The binder covers a surface of the ribosomal protein bS18 alanine N-acetyltransferase from Synechococcales where strands carrying aromatic, aliphatic and charged side chains are bordered by helices and loops. The starting design, a 94-residue minibinder, meets it mainly through its third helix and the loop leading into its second. Every structure and binding outcome here is computed, and nothing is measured.

Target: MVTGPAPLSLSDLAACLQLDQQALGGLWTESQWRTELQEASRPGVGLWQGEALVAMACGWLILDELHITVVAVDPQWRRLGLGQQVLAALLAEARGRAASRATLEVATGNGAARGLYARFGFRDAGIRRGYYRSGEDALIQWLDLRT

Starting binder: QLDELDLDLSDEEIREYMKDQIRQAILDLLEEDEDGDYTSDELEKKFEKAFKKAADELGLDPDSDRMIELKRAFIKLFFREIRIAMKYAQAVAQ

Modelled complex:
Amino acid sequence: MVTGPAPLSLSDLAACLQLDQQALGGLWTESQWRTELQEASRPGVGLWQGEALVAMACGWLILDELHITVVAVDPQWRRLGLGQQVLAALLAEARGRAASRATLEVATGNGAARGLYARFGFRDAGIRRGYYRSGEDALIQWLDLRT
Amino acid sequence: QLDELDLDLSDEEIREYMKDQIRQAILDLLEEDEDGDYTSDELEKKFEKAFKKAADELGLDPDSDRMIELKRAFIKLFFREIRIAMKYAQAVAQ
């Protein structure tokens, strides 16, 4: 039974590292995850199956903006709506902290993620060429959070 | 005094100067440690130092209403570009 969404904290460091490795190939080091999980301006939320973290979403709150840094779902738990659930929870947290906009980067070839973000109303706003190690471009997207 | 700093600069000229100086501060920070894991407090302090220095170079009061509005725009730029550069650098390394 999947539980959450729940706030991520430093006690979840090992789980975040494991999910990062499994879903993203190791986006951040342990030191970077430790900093992310300790920073009040860097909220994260997770979904759990027992003691295993199966989805997470994280971002930086910068004044009135949420900058989404991670949306990850365990490969064995995909296509169950968990990415939508954690992203919705992160956006709700940001709205509760007076964010008026959210932004992210997504690989141009990542159709699944782009489809998810489109359902939330994210719109294209630019491209960062060669952003990823593969040389793939990143699509920059924005979402208006105001009611 | 040295107020020959041409205080008749347009808002666009001020914005472009500040933007260039903030971008240089980002590059300097990344040269120090491309994989750095800076706290929000550390980043804010580095931004405030760079912003104040650039405003002083233009002879502008960094606490004026005009400059406070610019500060809000540029802190967003600073944090966003640092976040992106940190993610880019790590993605390239792996």

Each variant mutates the reference, the best binder so far, and is compared with it.

For K76H/K87H/A91E, the predicted change in binding is a decrease. H76 hydrogen-bonds to target E65 but gives up the lysine's salt bridges to D64 and E65, plausibly because histidine is shorter and mostly uncharged. H87 moves from target L27 to R133, E91 meets target Y132, and the pose shifts. The starting design remains the reference.

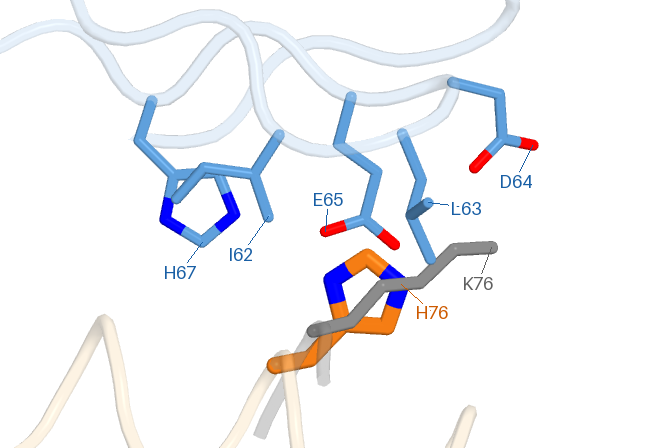
K76H near target I62, D64 and E65, with the old side chain gray, the new one orange and target residues blue. Only one of the repeated predictions is pictured each time, with dashes for its possible hydrogen bonds; some don't hold up in repeat predictions, and the text doesn't count them.

Looking at F79V/R83S/A91Q, the computed verdict is strongly unfavorable, and no reliable pose emerges. In the reference, F79 rests against target W60 and I62, while R83 lies along W60 and pairs with target E105. Shortening both probably empties the middle of the interface, though the effects cannot be separated.

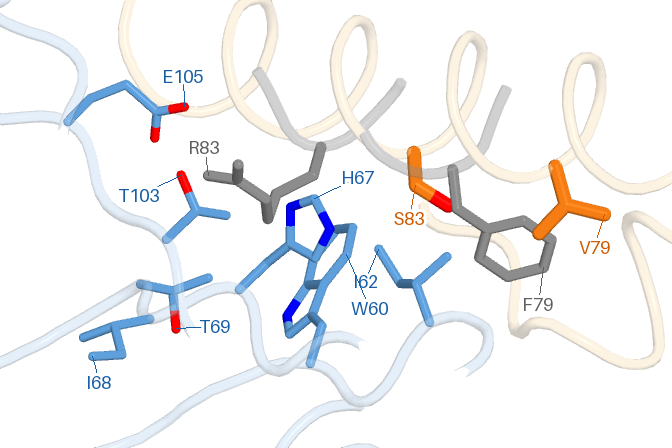
R83S and F79V beside target W60, I62, H67 and E105.

The thing to know about K87G/V92A is that it strengthens the predicted interaction. G87 trades contact with target L27 for a backbone hydrogen bond to W28. Position 92, previously unengaged, now touches target Y117 and bonds through its backbone to N110. A flexible glycine and a smaller side chain may help the binder's tail settle. This variant becomes the reference.

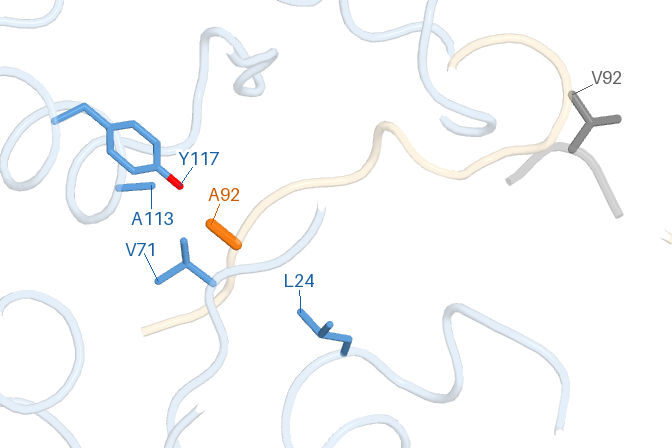
V92A near target L24, V71 and Y117, with the old binder laid onto the new pose.

With F79L/A91L/A92Y, modelled binding falls. L79 keeps target I62 but loses W60, suggesting that leucine covers less of this patch than a ring does. L91 takes over the contacts with target N110 and Y117 that A92 made, and Y92 moves to target A112, as though the tail slips by a residue. The reference stands.

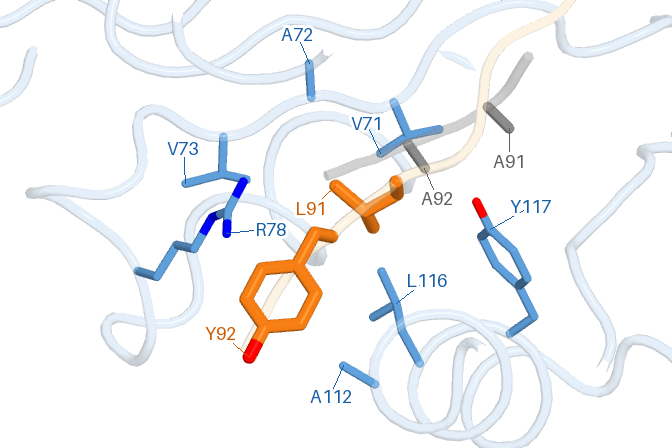
A91L and A92Y near target V71, A112 and Y117, with the old binder laid onto the new pose.

For R83E/Q94I, the predicted verdict is strongly unfavorable, with no trustworthy placement of the binder. E83 puts a negative charge where arginine paired with target E105, so repulsion is a likely cause. I94 also replaces a glutamine that touched target A113, and its share is unknown.

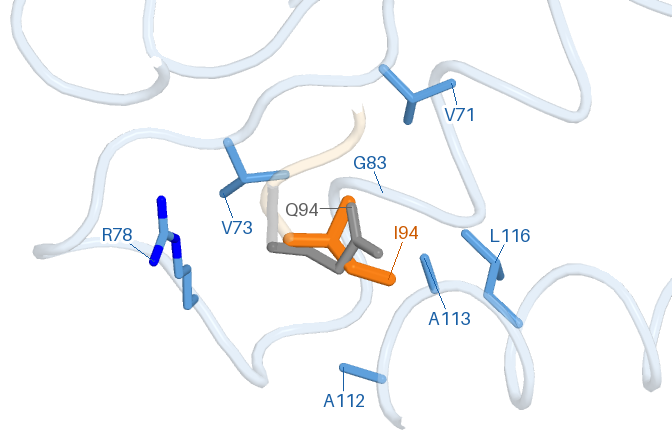
Q94I near target V73, A113 and L116.

D35E/Y88L leaves the predicted interaction about as it is. E35 only grazes target Q32, losing a backbone hydrogen bond. L88 drops target E36 but keeps the tyrosine's contacts with W28, Q32 and W60, so an aliphatic side chain seems adequate between these tryptophans. Neither mutation is kept at this step.

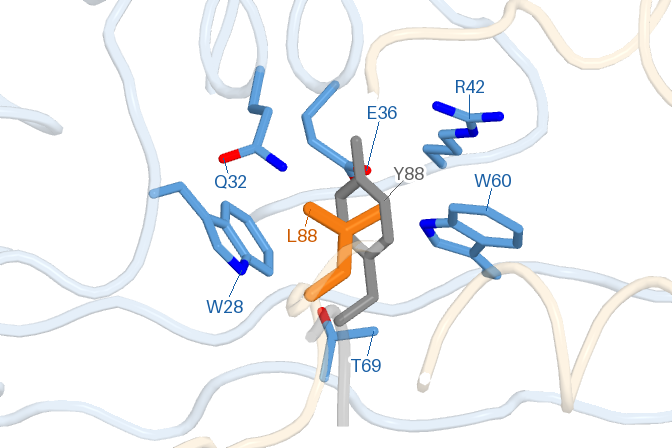
Y88L among target W28, Q32, E36 and W60.

For D6E/Y88L/Q90G, computed binding increases. E6 makes no steady contact, and L88 sits against target W28 and W60. G90 exchanges contact with target L27 for backbone hydrogen bonds to E105 and Y132, while binder A91 now pairs backbone to backbone with target T69 and V71. Since Y88L was part of a neutral variant, glycine letting the tail join the target's strand is the likelier explanation, though it is not isolated. All three mutations enter the reference.

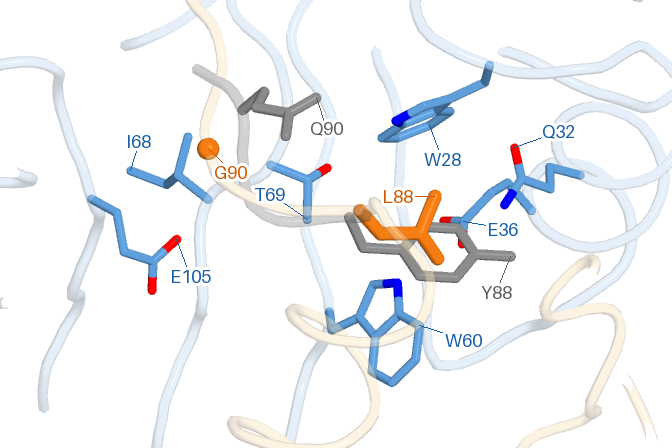
Q90G and Y88L near target W28, W60, T69 and E105.

Looking at D37L/L43M/A91S, the predicted verdict is unfavorable. L37 still touches target S31 but lacks the carboxylate to hydrogen-bond with it, and M43 keeps target W60. S91 loses the alanine's strand pairing with target T69 and V71. Serine is small but polar, and may suit the site beside target L27 less well. The reference is unchanged.

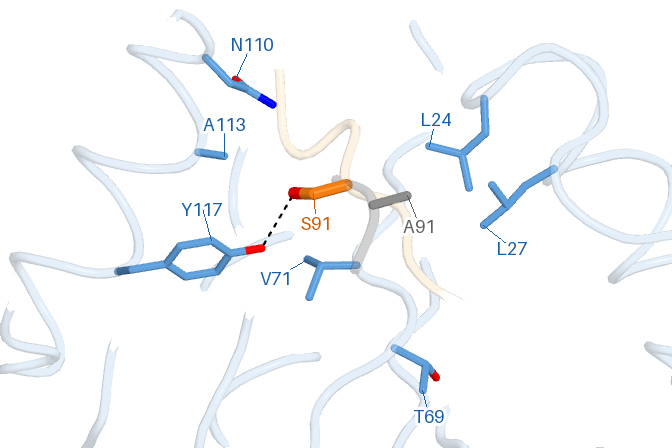
A91S near target L24, L27, T69 and V71.

A89W/A91L weakens the modelled interaction. W89 leaves target Y131 and merely brushes L27 and R133. L91 loses its strand pairing, as does binder A93 with target V73. The added bulk appears to lift the tail out of place, and neither mutation is kept.

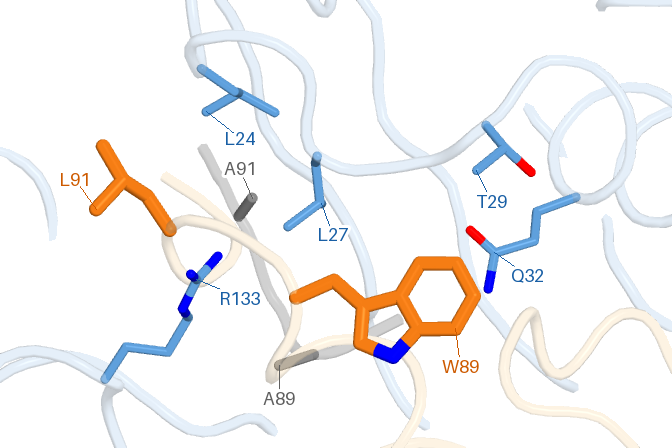
A91L and A89W near target L24, L27 and R133, with the old binder laid onto the new pose.

With E34P/G90P/A92V, predicted binding goes down. Position 34 has no steady contact before or after. P90 loses the backbone bonds to target E105 and Y132, consistent with proline's rigid ring and missing amide hydrogen. V92 loses its bond to target N110, and the tail's pairing with target V71 and V73 goes too. The reference stays.

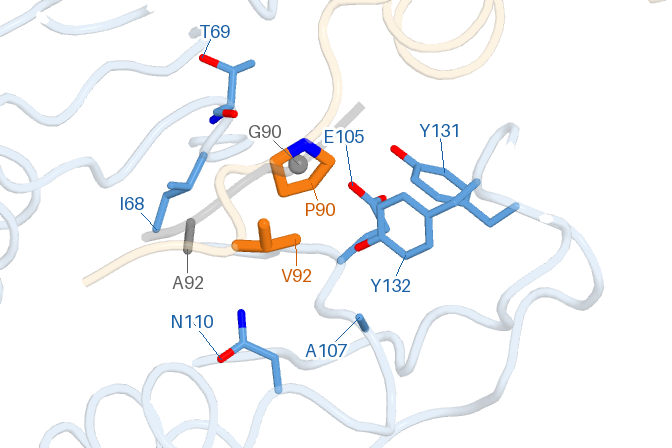
A92V and G90P near target E105, N110 and Y132.

For L43A/L88Y/A89R, the computed verdict is strongly unfavorable. A43 no longer reaches target W60, and binder R80 loses target T103 and E105. Y88 touches target W28, Q32 and W60, and R89 gains a hydrogen bond to the backbone of target Y131. Tyrosine served at 88 earlier, so suspicion falls more on the other two mutations.

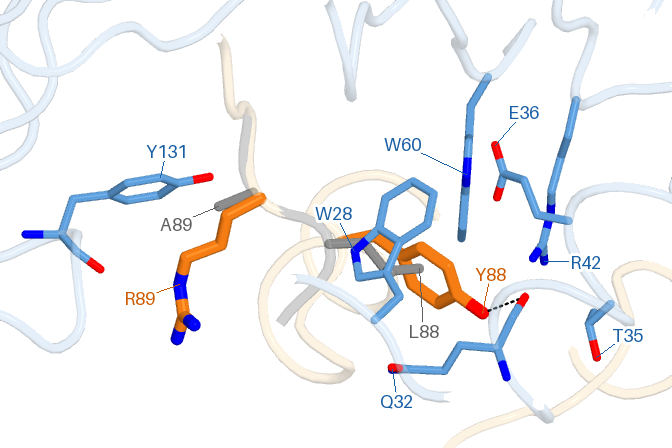
L88Y and A89R near target W28, Q32, W60 and Y131.

L43F/F79Y/R83K greatly weakens the predicted interaction, conservative as it looks. F43 loses target W60, while Y79 and K83 retain their partners, including the salt bridge from 83 to target E105. Nearby, binder R80 loses target H67 and T103, and binder E81 loses target R128. The helix may need these exact shapes, but the contacts do not fully explain so large a drop.

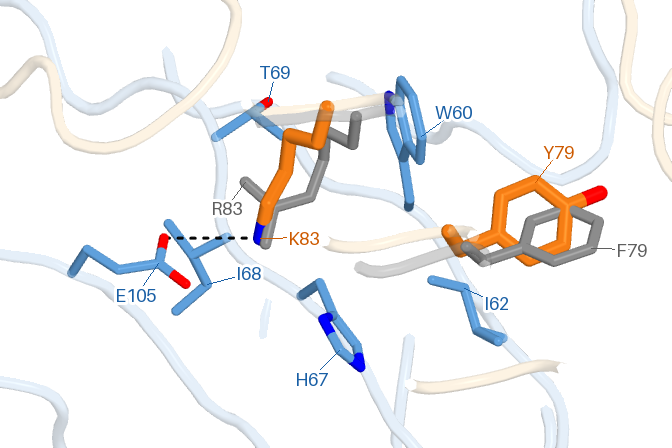
R83K and F79Y beside target W60, I62 and E105.

For E16Q/P62L, there is essentially no predicted change in binding. Neither position, one in the first helix and one in a loop, steadily touches the target before or after. The reference is retained.

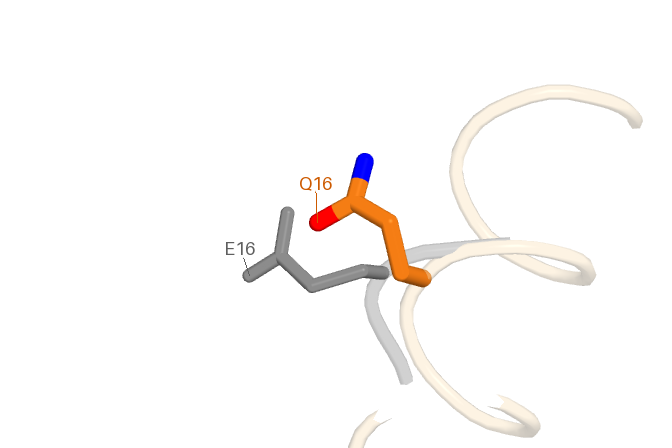
E16Q, with no target residue close enough to be drawn.

Looking at D3N/M67V/A89L, the modelled verdict is favorable. N3 and V67 make no steady contact. L89 keeps target Y131, adds Y132 and forms a backbone hydrogen bond to target W28, while binder G90 swaps its bond to target E105 for one to Y131. Leucine plausibly fills the space by the tyrosines better than alanine, although the other mutations may contribute indirectly. This variant becomes the reference.

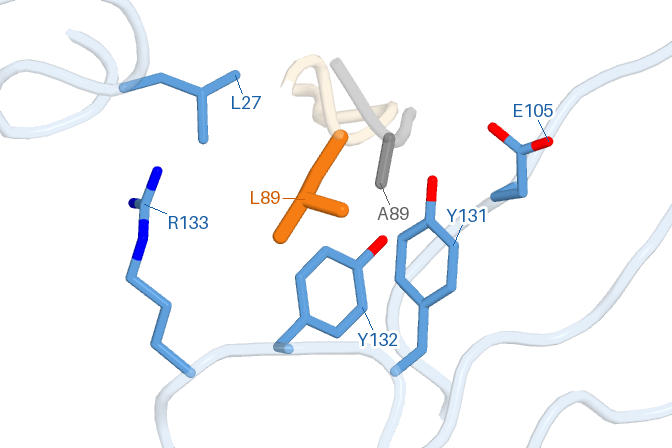
A89L near target L27, Y131 and Y132.

L88Q/G90K/Q94W sharply weakens the computed interaction, and the pose shifts. Q88 abandons the target's tryptophans for Y131. K90 loses the backbone bonds to target Y131 and Y132 and touches Q32 instead. W94 leaves target V73, A112 and L116. A polar residue at 88 and added bulk further along apparently dislodge the tail.

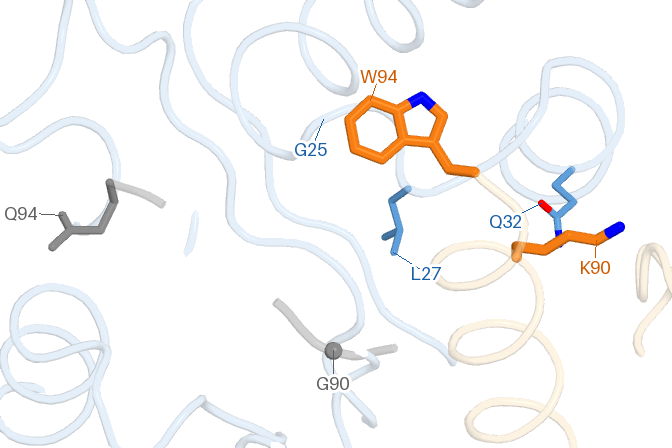
Q94W and G90K near target G25, L27 and Q32, with the old binder laid onto the new pose.

With L43Y/I84E/L88W, predicted binding drops steeply. Y43 keeps target W60. E84 gains a salt bridge to target R128 but brings its charge close to target E105. W88 gives up target W28, Q32 and W60 for a backbone bond to Y131, perhaps being too large for the leucine's place. The reference holds.

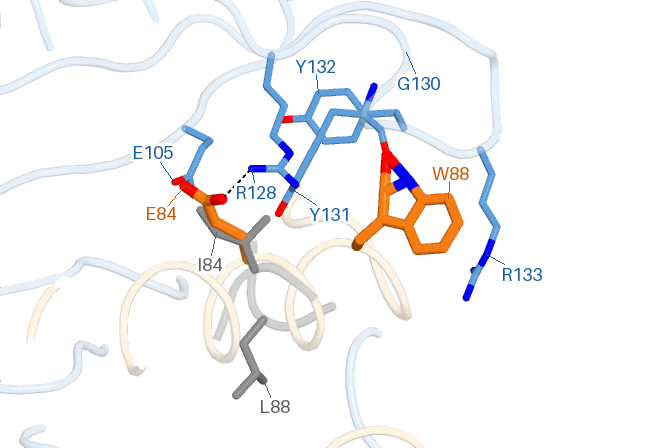
L88W and I84E near target E105, R128 and Y131, with the old binder laid onto the new pose.

For F79M/R80E/L88M, the predicted verdict is strongly unfavorable. Both methionines keep their predecessors' partners. E80 gains a salt bridge to target R128, but loses target H67 and T103 and turns attraction to E105 into likely repulsion. Binder S40 also loses its bonds to target E39. The charge reversal is the leading suspect, without being isolated.

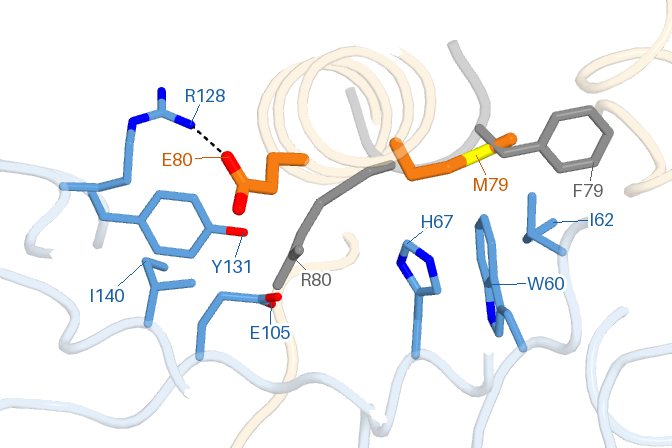
R80E and F79M near target W60, H67, E105 and R128.

The best design is therefore the reference carrying D3N/D6E/M67V/K87G/Y88L/A89L/Q90G/V92A. It is predicted to bind far better than the start, with a confidently modelled interface.

Final binder: QLNELELDLSDEEIREYMKDQIRQAILDLLEEDEDGDYTSDELEKKFEKAFKKAADELGLDPDSDRVIELKRAFIKLFFREIRIAMGLLGAAAQ

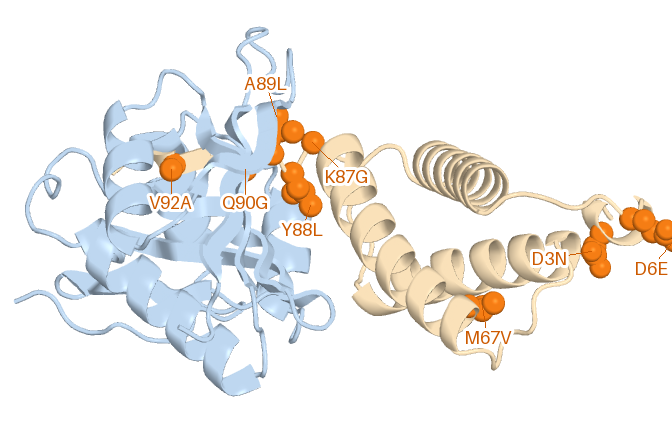
The final complex, with the target pale blue, the binder pale orange and side chains that differ from the start as orange spheres.

The predictions favor a binder that covers the target's hydrophobic patches and matches the charges around them, though every mutation here was tried in combination. Binder L43, F79 and L88 gather around target W60, while I84 and L89 meet target Y131. Arginines at 80 and 83 pair with target E105, K76 with target D64 and E65, and E81 with target R128. Binder D37 and S40 add hydrogen bonds to target S31 and E39.

In the tail, the predictions favor glycine at 87 and 90 and alanine at 91 and 92, which appear to let the backbone pair with target T69, V71 and V73. They disfavor acidic residues at 80, 83 or 84 near target E105, even when a salt bridge to R128 is gained. Also disfavored are variants that replace L43, F79 or R83, put glutamine or tryptophan at 88, or bring proline or extra bulk into positions 90 to 92.